Shaping an antibody against the helical face of an Alba-like protein

The surface covered by this antibody Fv consisted mainly of two helices and an adjoining loop, with leucines and aromatic rings set among polar side chains. It belonged to a DNA/RNA-binding protein Alba-like domain-containing protein from the TACK group of archaea, and the sequence used may be just one domain. All structures and binding changes here came from a computational model that assessed predicted interfaces, and none was measured.

Target: MVLIMKSVPIVYVGKKGMSFYLNVCLKLLEKGSHEIILEALGSNICKAVDVYNYLKYLFGHDTLDIEKVEIDMVEGETVRGLPKKVSRLRIHIIDRAKQAI

Starting design: VH: QVQLVQSGAEVKKPGASVKVSCKASGYDFLLSILHWVRQAPGQGLEWMGNIVQVGARTNYAEKFKNRVTMTRDTSISTAYMELSRLRSDDTAVYYCAREVYGRGLAYWGQGTLVTVSS VL: DIVMTQSPLSLPVTPGEPASISCRSSQNLLNSNGNSPVEWYLQKPGQSPQLLIYKVSNRDSGVPDRFSGSGSGTDFTLKISRVEAEDVGVYYCFQTFKRQPTFGQGTKVEIK

The two are predicted to dock like this:
Amino acid sequence: MVLIMKSVPIVYVGKKGMSFYLNVCLKLLEKGSHEIILEALGSNICKAVDVYNYLKYLFGHDTLDIEKVEIDMVEGETVRGLPKKVSRLRIHIIDRAKQAI
Amino acid sequence: QVQLVQSGAEVKKPGASVKVSCKASGYDFLLSILHWVRQAPGQGLEWMGNIVQVGARTNYAEKFKNRVTMTRDTSISTAYMELSRLRSDDTAVYYCAREVYGRGLAYWGQGTLVTVSS
Amino acid sequence: DIVMTQSPLSLPVTPGEPASISCRSSQNLLNSNGNSPVEWYLQKPGQSPQLLIYKVSNRDSGVPDRFSGSGSGTDFTLKISRVEAEDVGVYYCFQTFKRQPTFGQGTKVEIK
């Protein structure tokens, strides 16, 4: 018996425009995803919050909500290779209409 | 500066179709919802439908859902409303209007007169 | 469809006097977030409609403070504390509850 494990899709919010990430999220929801994680580092954190707010607004769902928010720090590097800590945000978005248990 | 500029007036015969355009500028076209509203001569405003530009999701008023198609071309920031099987009571001014997040229909096009002559 | 019923449909006014326009919805318009999505528009003669009030009581940018909105549930009101000549036109209430928008019939305000 082969178990097929479902993983929650992670959208890494980076330097692209907000409409790009909104379209990615829309496609995932249309394909039946019940949960999406938005992950952002540093200066992209505000954009990740905006992506959630616009996703809820533009697609008219009272059923789209935040399950949890994770806030931590991760290590990256400067141009010269020195360690640098960067803030990370993860927003766990759920679609309650699709999560009927 | 937000602008919505619509195509010019049209005269159509009953049974034909009309396609009105609404060119948007001064804002992020994809992060918006555009509404179409019509007004027959001497009558009130009538909501026809809207389109969410990301993903082109449409919501039509029941009265029009079998005859109206709302589309857009993101490369030229232009929305379209097509109404088919025209009849004389479709004579109206057709408006596009942009919904502003957290407000309402704050920006309106100039209107497009469509005349359906019998 | 949600029906928005305005009264009166015609409102002749004397400049400087107050005016009041009623809008009643066929069902309760309370959103899950505690707001009602009711807006008011003015269409001046020969012009496109313009937004006056959103979310029942919030004036849009540039709208004079003589305009106020109020109401809850099914009953909503637009008031003009002192009507001016520039206020003539047709006023519409508009609801966007559950993305099923409809306009009221309109109230024509004119100087008598």

Heavy-chain residues carry the prefix H:, light-chain residues L:, and target residues none. Numbering runs sequentially along each chain instead of following an antibody scheme.

At the outset, the first two heavy-chain binding loops lay against Met18, Ser19, Leu22, Asn23, Tyr57, Leu58 and Phe59. From the third, H:Tyr101 met Tyr54 and Tyr57, and H:Glu99 hydrogen-bonded to Tyr57. A script chose the mutations, and each candidate was compared with the working design, the best one up to that point.

The first candidate combined H:L31P, H:R57S and L:R99G. H:Leu31 had rested on Met18 and L:Arg99 on Gly60, while H:Arg57 grazed Phe59 and His61. Predicted affinity decreased sharply, and no reliable pose emerged. Proline restricts a backbone and glycine loosens it, so altered loop shapes may have compounded the loss of side-chain contact.

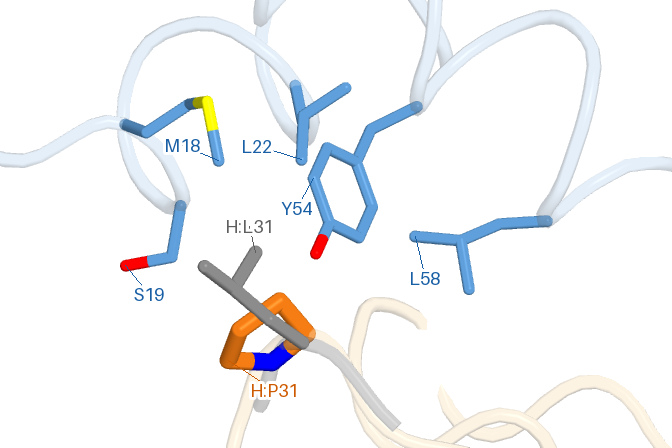
H:L31P laid onto the earlier pose near Met18, Leu22 and Tyr54, with the old side chain gray, the new one orange and target residues blue. Here and below, any dashes link polar atoms that lie close in one sampled model; some don't hold up in repeat predictions, and the text doesn't count them.

Next came H:S32E, H:G55P, H:R57L and H:Y101R. H:Tyr101 had leaned on Tyr54 and Tyr57, while the others only brushed the target: H:Ser32 at Leu58, H:Gly55 at Asn23 and Leu26, H:Arg57 at Phe59 and His61. This candidate was a far poorer predicted binder, and the model could not place it with confidence. New charges beside nonpolar side chains may have been costly, since charged groups resist giving up water.

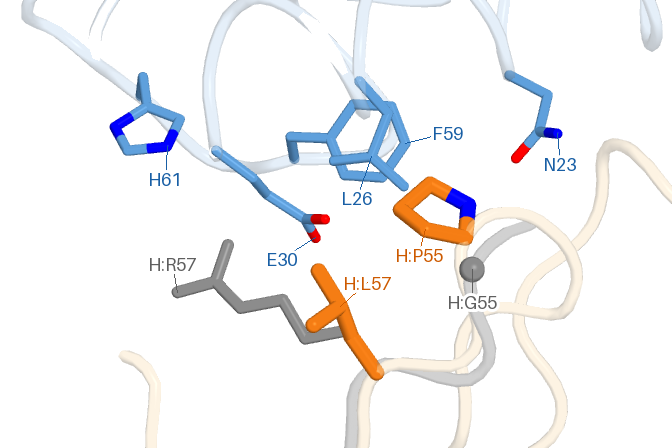
H:R57L and H:G55P laid onto the earlier pose near Asn23, Leu26 and Phe59.

H:R57E, H:V100F and H:Y101F changed the arginine skimming Phe59 and His61, a valine just reaching Tyr57, and the tyrosine against Tyr54 and Tyr57. The set underperformed in silico. H:Phe101 packed against Asn53, Tyr54 and Tyr57, with a backbone hydrogen bond to Tyr57, but H:Phe100 and H:Glu57 made only glancing contact. With the aromatic packing preserved, the charge reversal was a plausible suspect, though it was not tested alone.

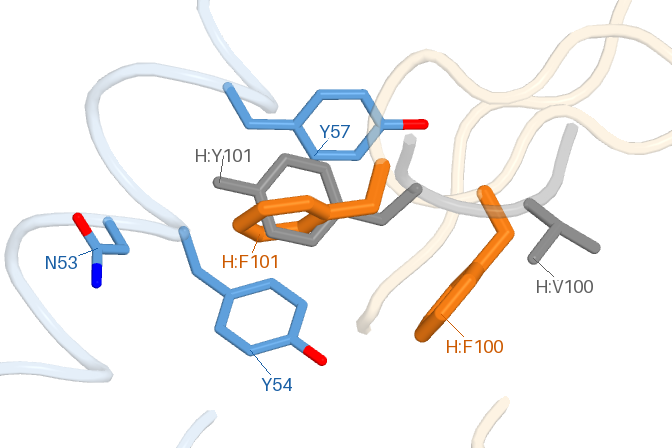
H:Y101F and H:V100F beside Asn53, Tyr54 and Tyr57.

Another candidate carried H:I33V, H:V54A, H:Y101Q and L:R99W. H:Ile33 had covered Tyr57 and Leu58, and H:Val54 had sat against Leu22, Asn23 and Phe59; H:Tyr101 met the two tyrosines and L:Arg99 met Gly60. The combination was predicted to be strongly deleterious. It gave no dependable pose, perhaps because the heavy-chain mutations all removed nonpolar bulk from the interface.

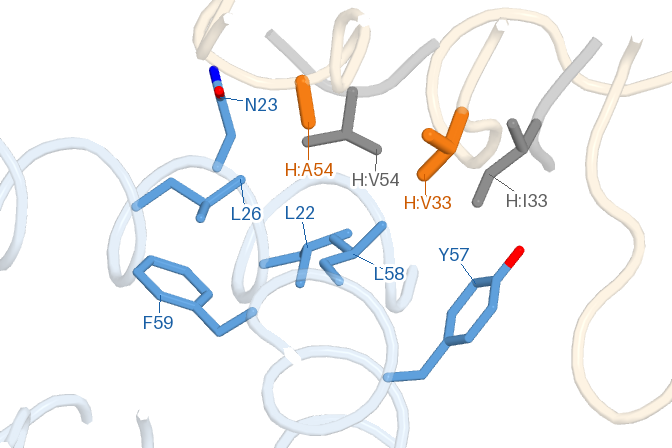
H:V54A and H:I33V near Leu22, Tyr57, Leu58 and Phe59.

H:L30K, H:Y101F, L:K98S and L:R99G followed. H:Leu30 had touched Ser19, H:Tyr101 the tyrosine pair and L:Arg99 Gly60, with L:Lys98 at the fringe of Asp62. Predicted affinity decreased, and the placement became uncertain. Removing positive charges near an acidic target loop might have contributed, but there were no trustworthy contacts to check.

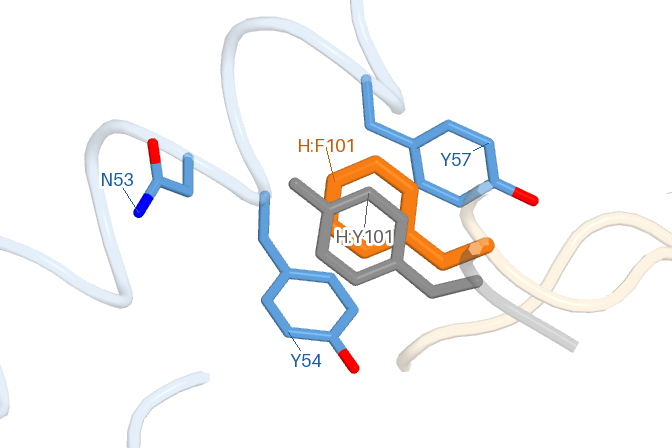
H:Y101F near Asn53, Tyr54 and Tyr57.

In H:L30V, H:L31V, H:V52E and L:K98F, the outgoing residues had contacted Ser19, Met18, Leu58 and, faintly, Asp62, respectively. The result was a poorer predicted binder that also sat in a different pose. H:Glu52 formed salt bridges with Arg88 and Arg90 but lay near the like charge of Asp72. H:Val31 met Met73, Glu75 and Lys85, and L:Phe98 reached Ser7, Val8 and Pro9. A glutamate probably fitted badly against Leu58, and attractive contacts elsewhere did not compensate.

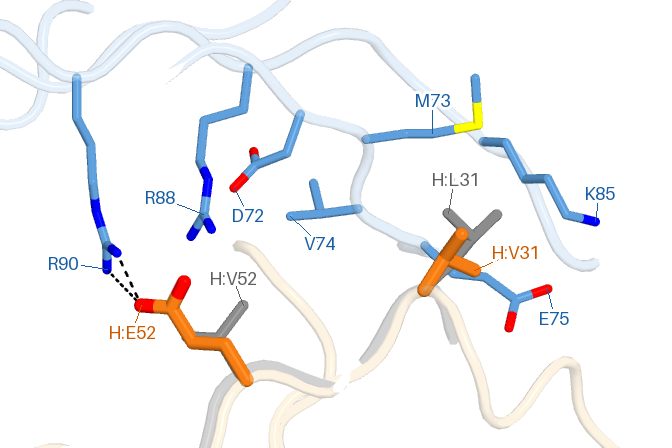
H:L31V and H:V52E near Glu75, Arg88 and Arg90, with the old binder laid onto the new pose.

H:L30E, H:G55A and L:N31D were tried together. The leucine had lain on Ser19, the glycine had skirted Asn23 and Leu26, and the asparagine had no consistent contact. This candidate outperformed the starting sequence in silico and became the working design, with all three mutations carried forward. H:Glu30 hydrogen-bonded to Ser19, H:Ala55 packed against Phe59, and L:Asp31 just reached Asp62. H:Val54 also gained contact with Ser19. Giving a hydroxyl a polar partner and a ring an extra methyl group both made chemical sense, though their shares could not be separated.

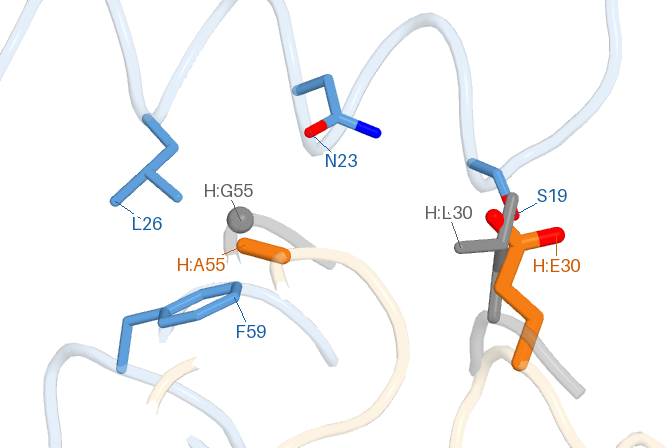
H:G55A and H:L30E with Ser19, Asn23, Leu26 and Phe59.

On that background came H:E30Q, H:I33V and H:Y101P, altering the hydrogen bond to Ser19, the packing on Tyr57 and Leu58, and the ring against Tyr57. Predicted affinity decreased. H:Gln30 only grazed Ser19, and H:Val33 kept Tyr57 but lost Leu58. H:Pro101 still met Tyr57, H:Arg57 gained hydrogen bonds to the backbone of Leu58 and Phe59, and L:Asp31 approached the like charge of Asp62. The lost contacts and that repulsion may have outweighed the gains.

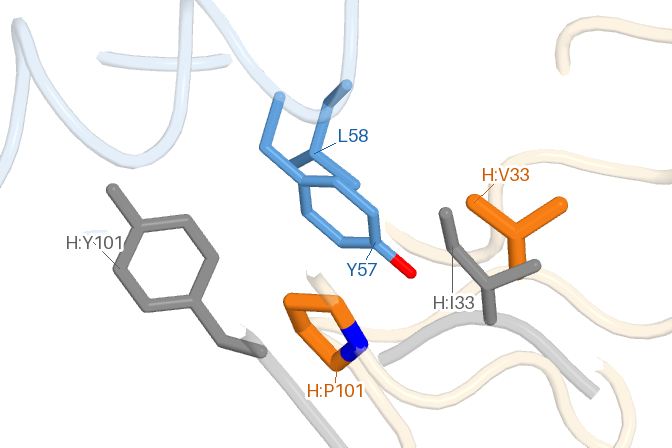
H:I33V and H:Y101P beside Tyr57 and Leu58.

The next mutations were H:R57N, H:V100P and H:Y101W. In the working design, H:Arg57 lay across Leu26 and Phe59 and formed a salt bridge with the target's Glu30, while H:Val100 brushed Tyr57 and H:Tyr101 packed against it. The candidate underperformed badly in silico. H:Trp101 spread over Asn53, Tyr54 and Tyr57, and H:Ala55 reached Leu26, but H:Asn57 offered Glu30 a hydrogen bond in place of a charge pair. L:Asp31 also pressed against Asp62. Less favorable electrostatics could have outweighed the broader packing.

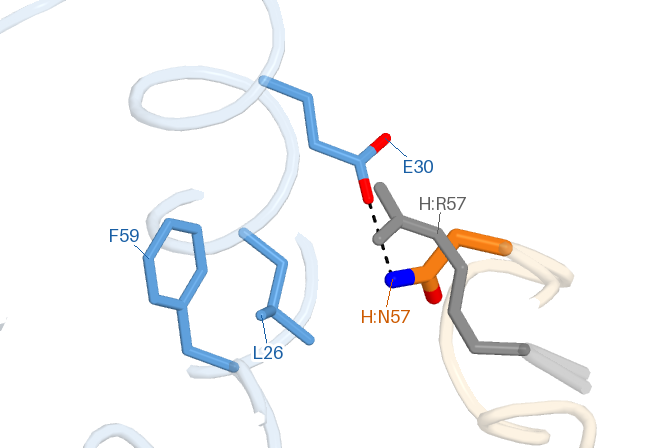
H:R57N near Leu26, Glu30 and Phe59.

H:V52D, H:R57A and H:Y101I replaced the valine on Leu58 and Phe59, the arginine paired with Glu30, and the tyrosine on Tyr57. A steep decrease in predicted affinity followed, with no settled pose. The aspartate would have brought a charge to a greasy patch, while alanine could not have maintained the salt bridge.

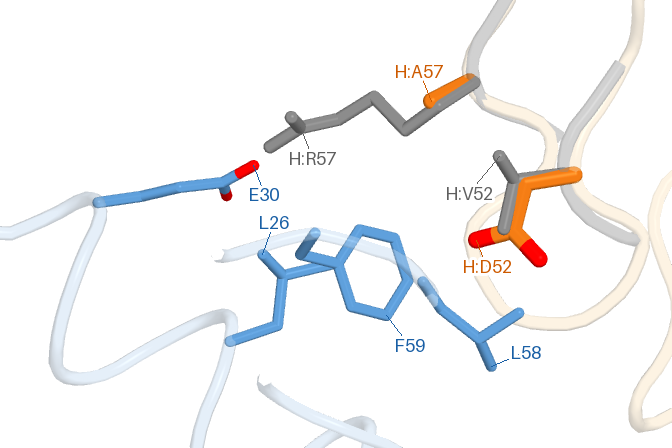
H:R57A and H:V52D laid onto the earlier pose near Glu30, Leu58 and Phe59.

With H:L31P, H:V54L and H:Y101E, the affected contacts were Met18 and Tyr54 for the leucine, Ser19 and Phe59 for the valine, and Tyr57 for the tyrosine. The model rated the trio as strongly deleterious and found no convincing placement. Leucine is as nonpolar as valine but reaches farther, so crowding was possible, although the proline or the new charge could equally have been responsible.

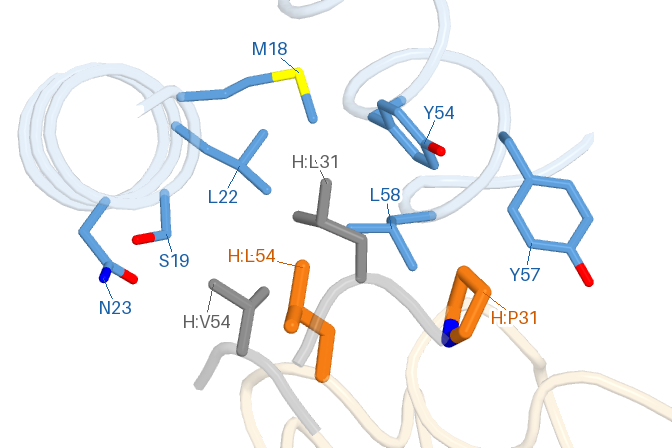
H:V54L and H:L31P near Met18, Ser19, Leu22 and Tyr54.

A further candidate made H:L31V, H:R57K, H:Y101D and L:R99I. The original residues had supplied, in order, packing on Met18 and Tyr54, the Glu30 salt bridge, packing on Tyr57, and a hydrogen bond to the Tyr57 backbone. It was a much poorer predicted binder, with an unresolved pose. Lysine preserved a positive charge, but aspartate could not mimic a ring, nor could an isoleucine side chain donate a hydrogen bond.

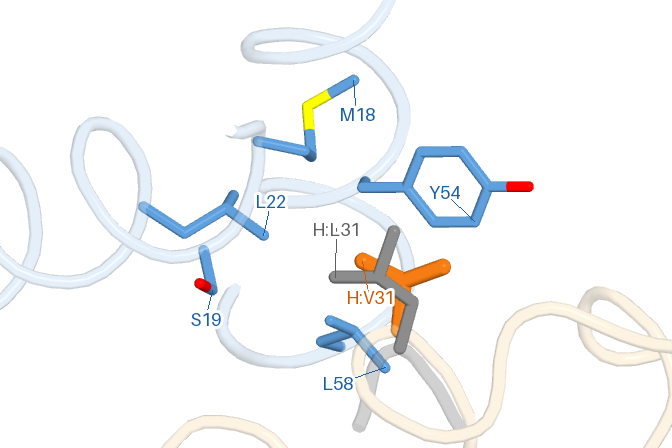
H:L31V near Met18, Leu22, Tyr54 and Leu58.

H:L31F, H:V54L, H:R57F and L:K98Y introduced nonpolar or aromatic side chains. H:Leu31 had met Met18 and Tyr54, H:Val54 Ser19 and Phe59, and H:Arg57 Leu26, Glu30 and Phe59; L:Lys98 had no regular partner. Predicted affinity decreased greatly, and the model produced no firm pose. Added bulk may have overfilled the space against the helices, and phenylalanine had no charge to offer Glu30.

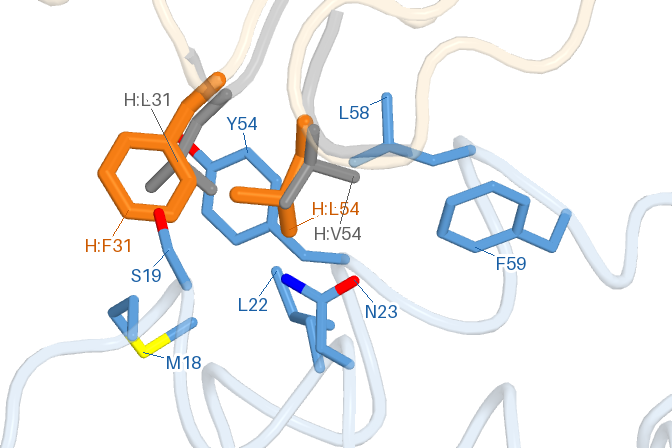
H:L31F and H:V54L laid onto the earlier pose near Met18, Leu22, Tyr54 and Phe59.

Then came H:E30S, H:V54D, H:V100F and L:D31H. H:Glu30 had hydrogen-bonded to Ser19 and H:Val54 had packed on Ser19 and Phe59, whereas H:Val100 and L:Asp31 lightly touched Tyr57 and Asp62. In silico, this set underperformed by a wide margin and lacked a credible pose. Burying aspartate beside Phe59 was one likely penalty, and serine may have been too short to reach Ser19.

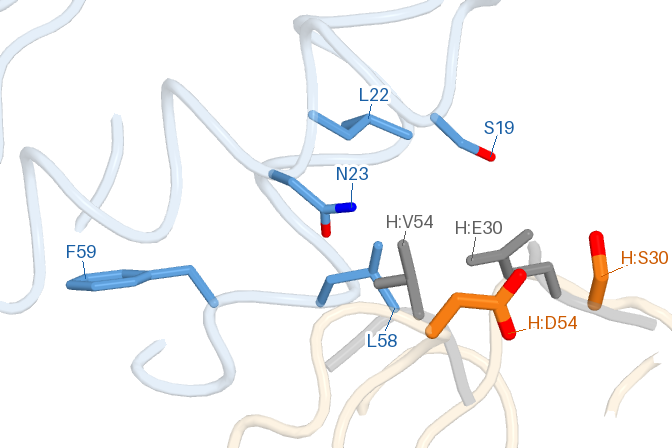
H:V54D and H:E30S near Ser19, Leu22 and Phe59.

H:V54Y, H:Y101T, L:K98S and L:R99T exchanged the valine on Ser19 and Phe59, the tyrosine on Tyr57, a lysine without lasting contacts, and the arginine bonded to the Tyr57 backbone. Together they were predicted to be highly deleterious, and the binder's position was left in doubt. Tyrosine may have been too large for the valine's site, while the threonines offered less reach toward Tyr57.

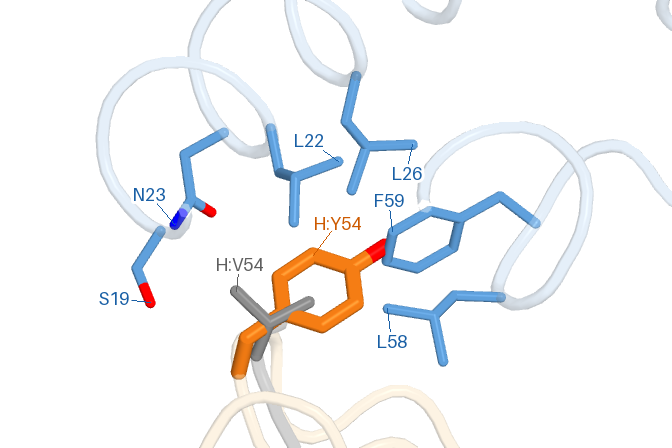
H:V54Y laid onto the earlier pose near Ser19, Leu22, Asn23 and Phe59.

Another set joined H:V52I and H:Q53L with L:S32R and L:N33D. H:Val52 had packed against Leu58 and Phe59, L:Ser32 had grazed Asp62, and the other two had no consistent partners. Predicted affinity increased, and all four mutations entered the working design. L:Arg32 packed on Asp62, hydrogen-bonded to its backbone and formed a salt bridge with Asp65, despite the nearby positive charge of Arg96. H:Ile52 kept the valine's partners, L:Asp33 brushed Lys56 and His61, and H:Leu53 made no stable contact.

Elsewhere, H:Val54 gained Leu22 and a backbone hydrogen bond to Asn23, and H:Tyr101 gained Asn53, while H:Ile33 lost Tyr57. An arginine reaching an acidic patch was an appealing explanation, but the improvement belonged to the set.

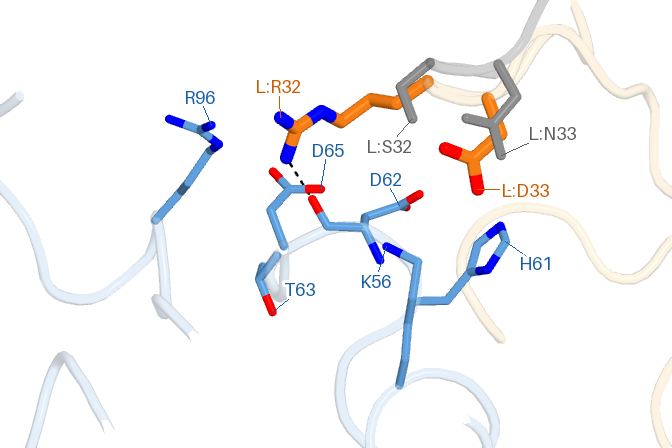
L:S32R and L:N33D near Lys56, Asp62, Asp65 and Arg96.

From there, H:L31V, H:I33E, H:I52L and L:D31T were tried. H:Leu31 had lain on Met18 and Tyr54, both isoleucines on Leu58, and H:Ile52 on Phe59 too; L:Asp31 skimmed His61 and Asp62. The candidate was a far poorer predicted binder that could not be placed reliably. A glutamate facing Leu58 seemed the clearest mismatch, though reshaping the neighboring nonpolar residues may also have mattered.

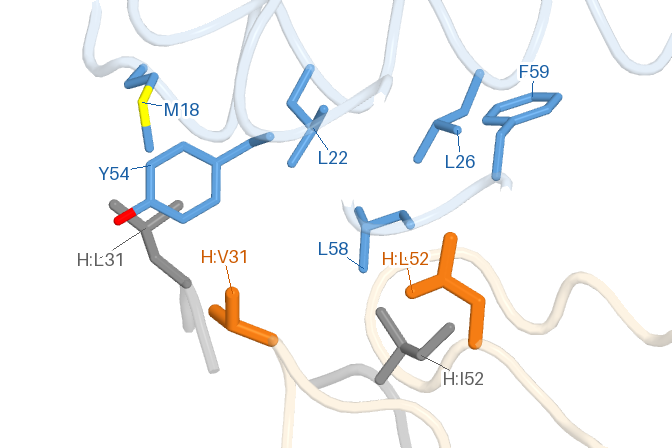
H:L31V and H:I52L near Met18, Tyr54, Leu58 and Phe59.

H:R57H, L:D31E and L:K98L altered the arginine paired with Glu30, the aspartate bordering His61 and Asp62, and a lysine lightly touching Asp62. Predicted affinity decreased substantially. H:His57 merely grazed Phe59, L:Glu31 remained at the edge of Asp62, and L:Leu98 found no partner. H:Tyr101 also lost Asn53 and Tyr54. Histidine, shorter and mostly uncharged, did not keep the salt bridge, whose loss may have loosened the wider interface.

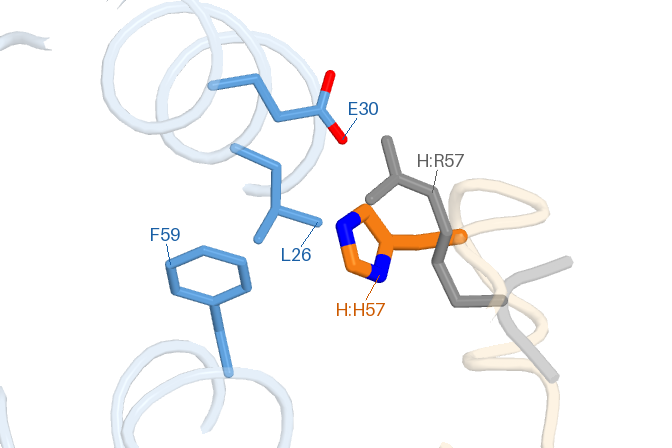
H:R57H near Leu26, Glu30 and Phe59.

The best design overall therefore carried H:L30E, H:V52I, H:Q53L, H:G55A, L:N31D, L:S32R and L:N33D. It was a far better predicted binder than the starting sequence, and its interface was modelled with confidence.

Final design: VH: QVQLVQSGAEVKKPGASVKVSCKASGYDFELSILHWVRQAPGQGLEWMGNIILVAARTNYAEKFKNRVTMTRDTSISTAYMELSRLRSDDTAVYYCAREVYGRGLAYWGQGTLVTVSS VL: DIVMTQSPLSLPVTPGEPASISCRSSQNLLDRDGNSPVEWYLQKPGQSPQLLIYKVSNRDSGVPDRFSGSGSGTDFTLKISRVEAEDVGVYYCFQTFKRQPTFGQGTKVEIK

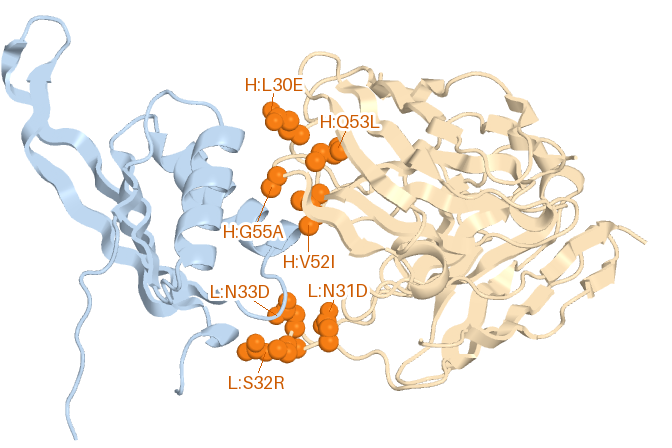
The whole final complex, with the target pale blue, the binder pale orange and side chains that differ from the start as orange spheres.

Because mutations always came in groups, the preferences of individual positions remained inferences. The predictions favored a closely fitted nonpolar center: H:Leu31 on Met18 and Tyr54, H:Ile33 on Leu58, H:Ile52 on Leu58 and Phe59, a compact H:Val54 among Ser19, Leu22 and Phe59, and a small H:Ala55 against Phe59. They also favored the ring of H:Tyr101 across Asn53, Tyr54 and Tyr57, with H:Glu99 and L:Arg99 hydrogen-bonding to Tyr57.

Around that center, the model preferred matched polar partners: H:Glu30 for Ser19, H:Arg57 for the target's Glu30, and L:Arg32 for Asp62 and Asp65. The changes it disfavored included acidic residues facing Leu58 and Phe59, proline in the contacting loops, resizing H:Val54, and replacing H:Arg57 or H:Tyr101. Overall, the predictions favored snug nonpolar packing on the helices, with long, positively charged side chains reaching the acidic residues at their edges.